The target was a bacterial secondary thiamine-phosphate synthase enzyme: MRQTFTVATPSHAALVPIDREVQSAIDALGLRDGVLHLFTLHTTCALLINENADPDVVGDVLRRLETMVPWQVAGDRHGEGNSAAHVKSLLIGPDLTLPVQDGQPLLGTWQGVFLAEFDGPRRRTVVATALRA

The starting design was a minibinder of 68 residues: SLIREYGHSDEPITLANARALVEALEHSTDEDEIRLRRLARKAAAAKPGRRPVYERGVKLIVRRLAAQ

Co-folded model of the target and the binder:
């Protein structure tokens, strides 16, 4: 029914490819056709799909997110000082729904699955749930 | 095609491979091939320290296109 895996994130901000972990979860769940739901158990990271070929896309995404939600903003009151990470997490979201066909996530040629770290380095937990066709 | 050759190979993309892809795909009108050509051009133009990152992206895409 469910698989749990952890992702070690390498830096303060990162898009970490998790395609390998996603495939391992599909395999462990015996999921051939249906939907895989992914949910991260944290409020300072997120899950997303974006291009996983040109590394400049990742760099540009992170740079623009920092521009939109700067780390330091006068008036933040959260004691940990990481409100920017919470906002980035809110904007992107904690979950993904992936179609699965023939035991593979049904991704376009350019798509990869990422855990987006906004307050790392940390260990992040993802729950994978199978909904079979 | 070079996409099939490079996609079915276990070898990493080299600078020569990237340059060959740019030439082979110069007149392509296929969206994926146009985007691949652009990525291959980035690999070919990159400094040696940065080039492997682009080459890995090229390898991913040729592998996926060859599998279609």

The site had two main parts. One, rich in acidic side chains, ran from target Glu51 through a loop (Asn52, Ala53, Asp54) into a helix (Pro55, Asp56). The other comprised a loop bearing Gly108, Thr109 and Trp110, followed by Gln111 in a strand. The binder met them with its third and fourth helices, placing Arg35, Lys42 and Arg50 against the acids.

Every structure and binding effect described here was predicted by computation, and none was measured. Each variant was made from, and compared with, the incumbent, meaning the best design up to that point.

The first variant carried Gly57→Lys in the binder's fourth helix, where glycine had only grazed target Ala53. The substitution was predicted to impair binding. Lysine packed against Ala53 and hydrogen-bonded to target Asn52, but binder Tyr54 lost its packing on target Asp56. Making room for a long side chain may have disturbed the neighboring fit, and Gly57 was retained.

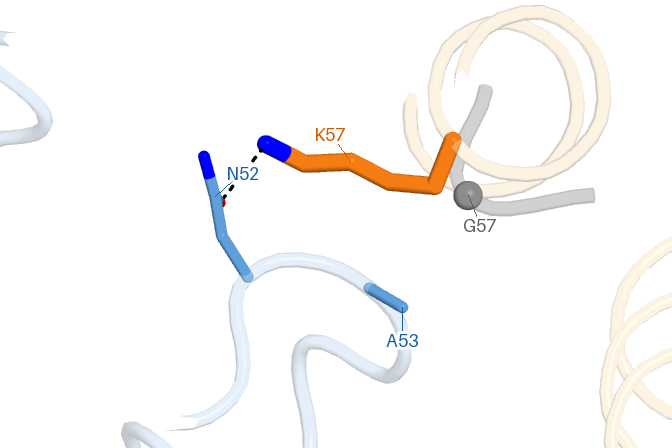
Gly57→Lys near target Asn52 and Ala53, with the old side chain in gray, the new one in orange and target residues in blue. Here and below, any dashes link polar atoms that lie close in one sampled model; only those that persist from model to model count as bonds in the text.

Leu36→Met altered a residue of the third helix that made marginal contact with target Trp110. This variant was predicted to bind worse and was set aside. Methionine touched Trp110 just as lightly. Around target Thr109, binder Asp32 gained a hydrogen bond and packing, while binder Leu65 lost its packing. That exchange may have been unfavorable, though the contacts gave no clear explanation.

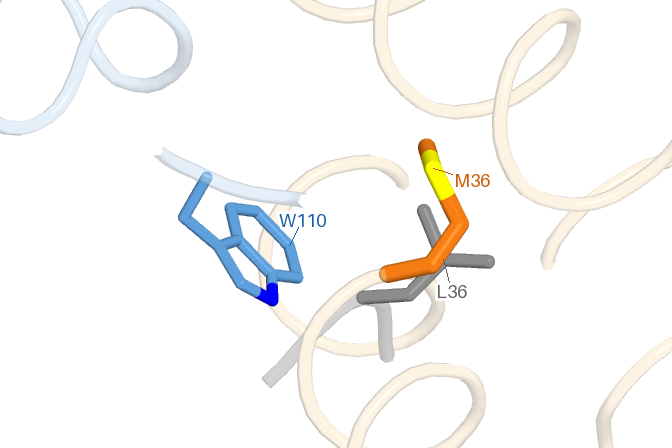
Leu36→Met beside target Trp110.

In the same helix, Asp32→Val replaced a carboxylate that hydrogen-bonded to target Trp110. The change was predicted to diminish binding. Valine packed on the tryptophan but could not form the bond, and binder Leu65 and Gln68 both lost contact with target Thr109. A polar partner probably held this loop better than a small hydrophobic one, so Asp32 stayed.

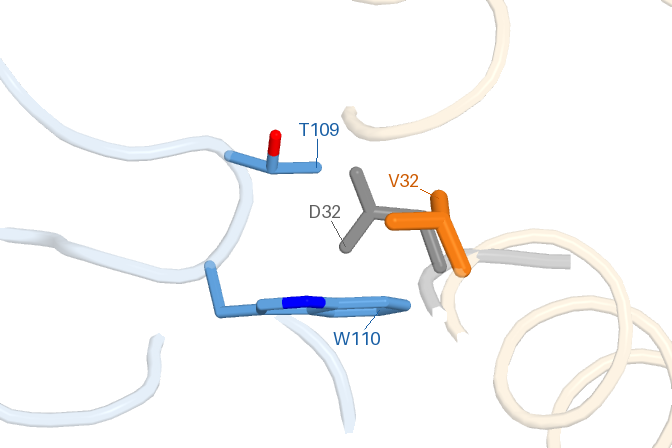
Asp32→Val with target Thr109 and Trp110.

Binder Val53, in the fourth helix, rested on target Pro55. The substitution Val53→Glu was predicted to improve binding, and this variant became the incumbent. Glutamate packed on the same proline and added no new partner, so the contacts did not explain the gain. Glutamate generally suits a helix and a partly exposed position better than valine does, which may have contributed.

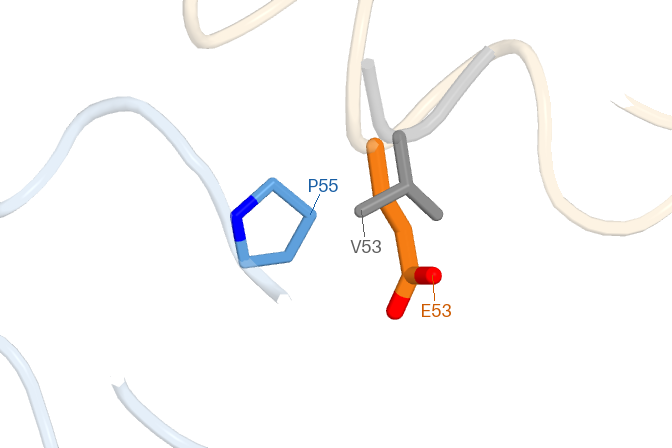
Val53→Glu against target Pro55.

Leu39→Trp enlarged a side chain of the third helix that lay on target Ala53 and Asp54. It was predicted to impair binding severely. The variant could not be placed on the target with confidence, so no new contacts could be assigned. The space that held leucine was probably too tight for an indole ring, and Leu39 was kept.

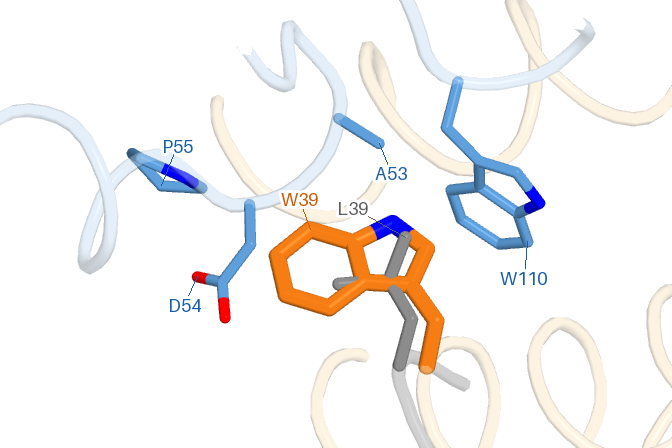
Leu39→Trp with target Ala53, Asp54, Pro55 and Trp110.

Tyr54→Phe removed the hydroxyl from a binder residue that packed on target Pro55 and Asp56 and hydrogen-bonded to the latter. Binding was predicted to remain about the same, and the incumbent stood. Phenylalanine preserved the packing without the hydrogen bond. The hydroxyl therefore seemed to add little, perhaps because binder Lys42 and Arg50 already paired with Asp56.

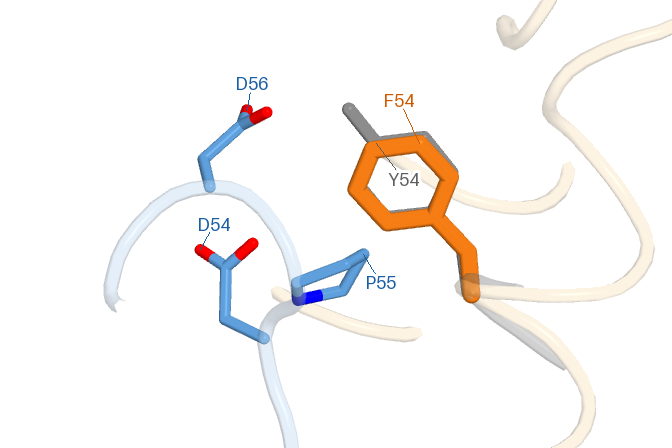
Tyr54→Phe beside target Asp54, Pro55 and Asp56.

Binder Lys42, in the third helix, packed on target Asp54 and formed salt bridges with both Asp54 and Asp56. With Lys42→Ala, the design was predicted to bind far worse. Alanine made no lasting contact with the target. A long, positively charged side chain was probably needed to reach these neighboring carboxylates and offset their charge, and the lysine remained.

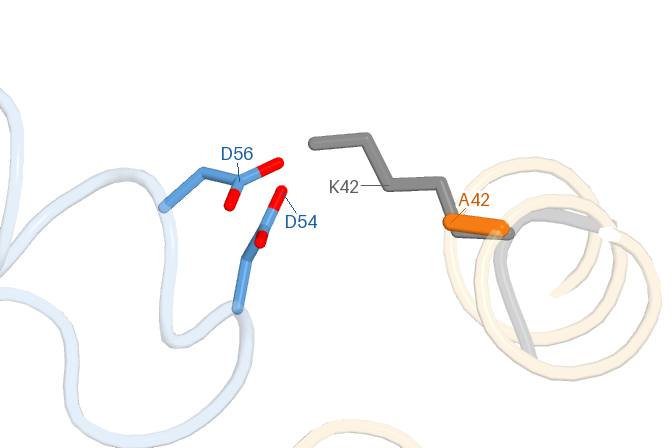
Lys42→Ala opposite target Asp54 and Asp56.

The next variant combined Tyr54→Val with Arg64→Glu, both in the fourth helix. The tyrosine had contacted target Pro55 and Asp56, while the arginine had packed on target Thr109 and hydrogen-bonded to the backbone of Gly108, Thr109 and Gln111. Together the substitutions were predicted to diminish binding, and neither was kept. Valine reached only Pro55, and glutamate merely brushed Thr109. A carboxylate cannot donate hydrogen bonds to backbone carbonyls as arginine can, but the lost ring could also have mattered, and the two effects could not be separated.

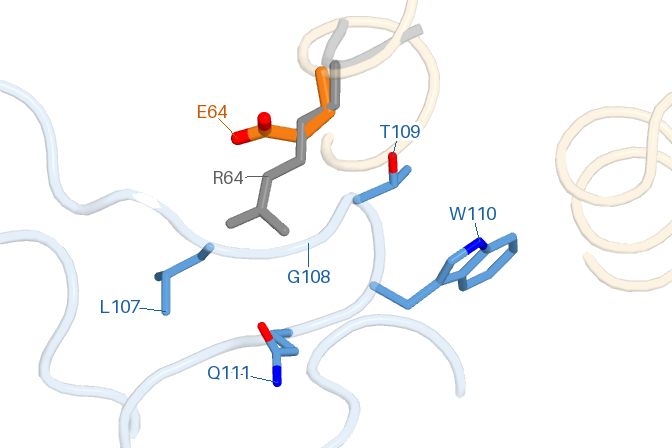
Arg64→Glu beside target Leu107, Gly108, Thr109, Trp110 and Gln111.

Leu60→Phe and Ile61→Val were introduced together in the same helix. The leucine had packed on target Asn52, and the isoleucine on target Ala53, Thr109 and Trp110. The pair was predicted to boost binding, and the variant took over as incumbent, now carrying Glu53, Phe60 and Val61.

Phe60 spanned both parts of the site, touching target Asn52, Trp110 and Gln111, while Val61 touched only Trp110. Elsewhere, binder Asp32 gained packing and a hydrogen bond with target Thr109, and binder Arg56 bonded to the backbone of target Asn52. Binder Arg64 gave up its bond to the Thr109 backbone. A broader ring beside a smaller neighbor may have seated the helix better, but neither substitution could be credited alone.

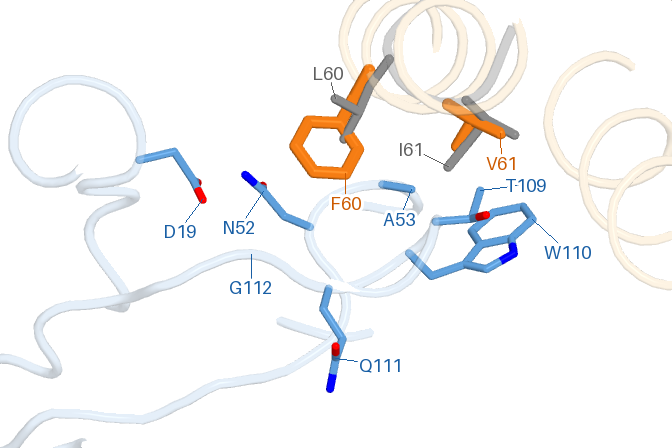
Leu60→Phe and Ile61→Val among target Asp19, Asn52, Ala53, Thr109, Trp110, Gln111 and Gly112.

Near the end of the fourth helix, Leu65→Lys replaced a residue that packed on target Thr109. This was predicted to impair binding greatly, and the leucine was retained. No reliable bound arrangement emerged for the variant. A flexible, charged side chain may have been a poor substitute for leucine's compact nonpolar surface, either against the threonine or within the binder itself.

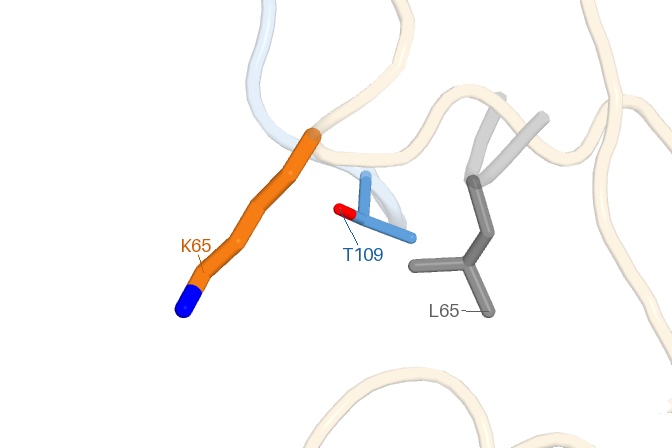
Leu65→Lys near target Thr109, with the variant superimposed on the earlier design's pose.

Gln68→Leu changed the binder's C-terminal residue, which sat in a loop and hydrogen-bonded to target Thr109. The substitution was predicted to leave binding essentially unchanged and was not adopted. Leucine made no persistent contact with the target. A hydrogen bond from a mobile, exposed chain end was probably worth little.

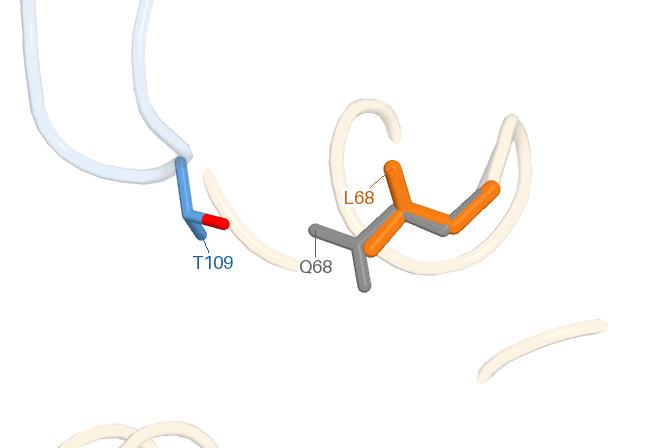
Gln68→Leu near target Thr109.

Arg64→Gly was then paired with Leu65→Phe. In the incumbent, binder Arg64 formed a salt bridge with target Asp19, packed on Leu107 and Thr109, and bonded to the backbone of Gly108 and Gln111, while binder Leu65 lay on Thr109. The variant was predicted to bind worse, so the incumbent held. Neither new residue kept a stable contact, and binder Asp32 also lost its hold on target Thr109. The binder's grip on this loop seemed to have loosened, although glycine might also have destabilized the helix, and each substitution's share was unknown.

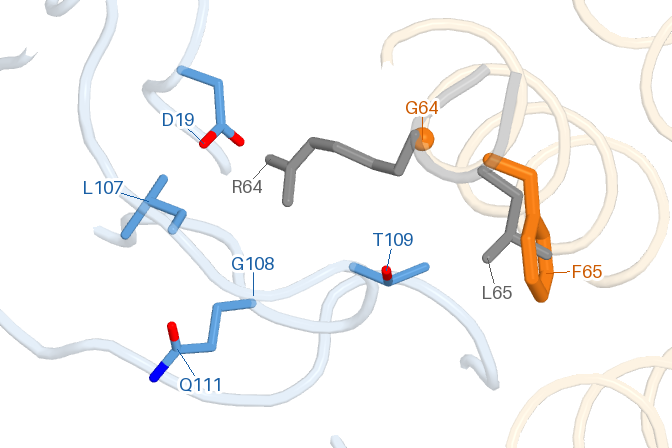
Arg64→Gly and Leu65→Phe with target Asp19, Leu107, Gly108, Thr109 and Gln111.

Another variant joined Glu53→Phe, at the binder's contact with target Pro55, to Arg64→Ser, at its contact with target Asp19 and the stretch from Leu107 to Gln111. The combination was predicted to diminish binding sharply and was discarded. Phenylalanine still packed on Pro55. Serine packed on Thr109 and bonded to its backbone but reached none of arginine's other partners, and binder Arg56 lost its hydrogen bonds to target Asn52. The shorter reach at position 64 probably hurt, though the change at position 53 may have contributed as well.

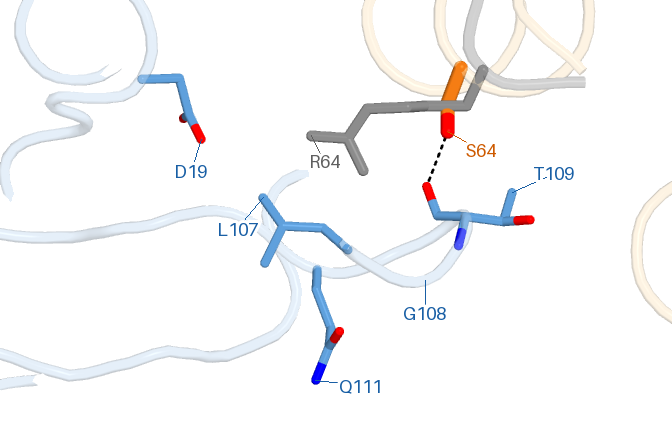
Arg64→Ser with target Asp19, Leu107, Gly108, Thr109 and Gln111.

Leu39→Val shortened the binder side chain lying on target Ala53 and Asp54. It was predicted to impair binding, and Leu39 again stayed. Valine touched only Asp54, while binder Asp32 lost its contacts with target Thr109 and binder Arg56 lost its bond to the backbone of target Asn52. Taken with the tryptophan variant, this suggested a space fitted to leucine, which valine underfilled and tryptophan overfilled.

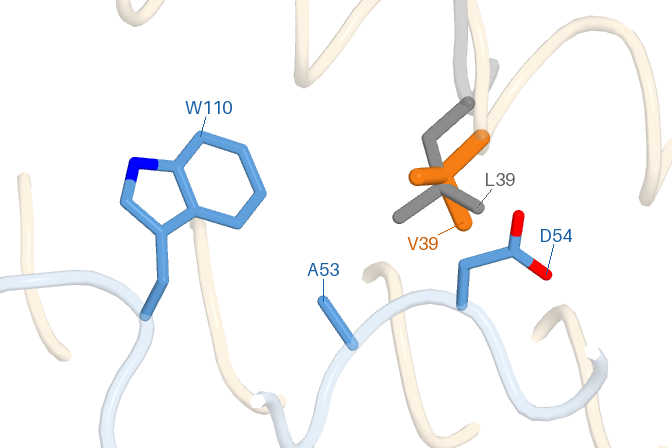
Leu39→Val with target Ala53, Asp54 and Trp110.

Binder Arg56, in the fourth helix, hydrogen-bonded to both the side chain and the backbone of target Asn52. The variant with Arg56→Thr was predicted to bind worse and did not displace the incumbent. Threonine had no consistent contact with the target. Although polar, it was probably too short to reach the asparagine.

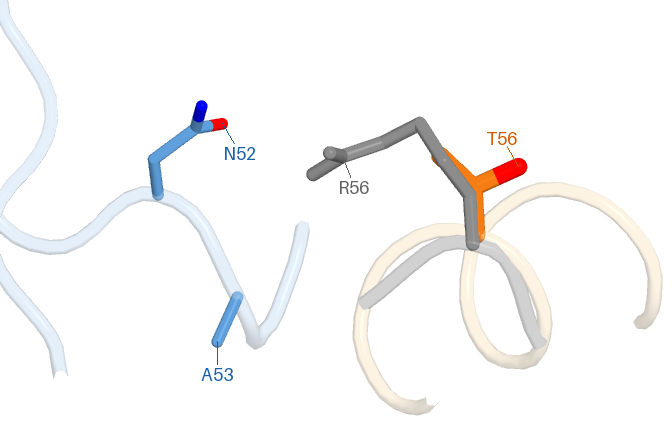
Arg56→Thr near target Asn52 and Ala53.

Arg56→Phe put an aromatic ring in place of the same hydrogen-bonding partner of target Asn52. This too was predicted to diminish binding, and the arginine was kept. Phenylalanine found no stable contact despite its size. The position appeared to need both length and hydrogen-bond donors, a combination that neither replacement offered.

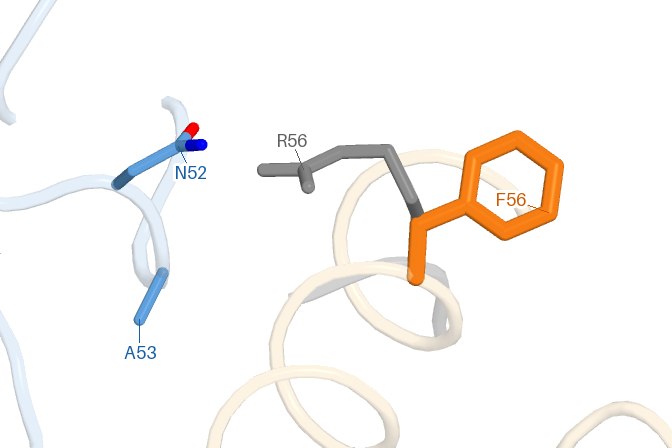
Arg56→Phe near target Asn52 and Ala53.

The best design overall carried Val53→Glu, Leu60→Phe and Ile61→Val. It was predicted to bind far better than the starting design, and its interface was modelled with confidence.

Its sequence was: SLIREYGHSDEPITLANARALVEALEHSTDEDEIRLRRLARKAAAAKPGRRPEYERGVKFVVRRLAAQ

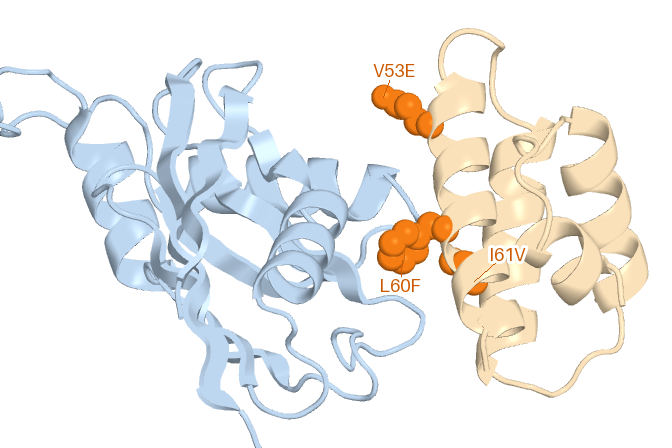
The whole final complex, with the target in pale blue, the binder in pale orange and the side chains that differ from the start as orange spheres.

For this target, the predictions favored long, positively charged binder side chains facing acids and backbone carbonyls. Lys42, opposite target Asp54 and Asp56, was the clearest case. Arg56 was preferred beside target Asn52, as was Arg64 beside target Asp19 and the Gly108 loop, although Arg64 was only ever changed along with another residue. Binder Arg35 and Arg50 also formed salt bridges but were never varied.

Among the packing positions, the predictions favored leucine at binder position 39 over target Ala53 and Asp54, leucine at 65 on target Thr109, and the Phe60 and Val61 pair against target Trp110. They also preferred aspartate to valine at binder position 32 and glutamate to valine at 53. Either tyrosine or phenylalanine served at 54, and the hydrogen bond from binder Gln68 appeared dispensable. The changes to avoid, by these predictions, were shortening the basic side chains, enlarging or shrinking Leu39, putting methionine at 36, and placing lysine at 57 or 65.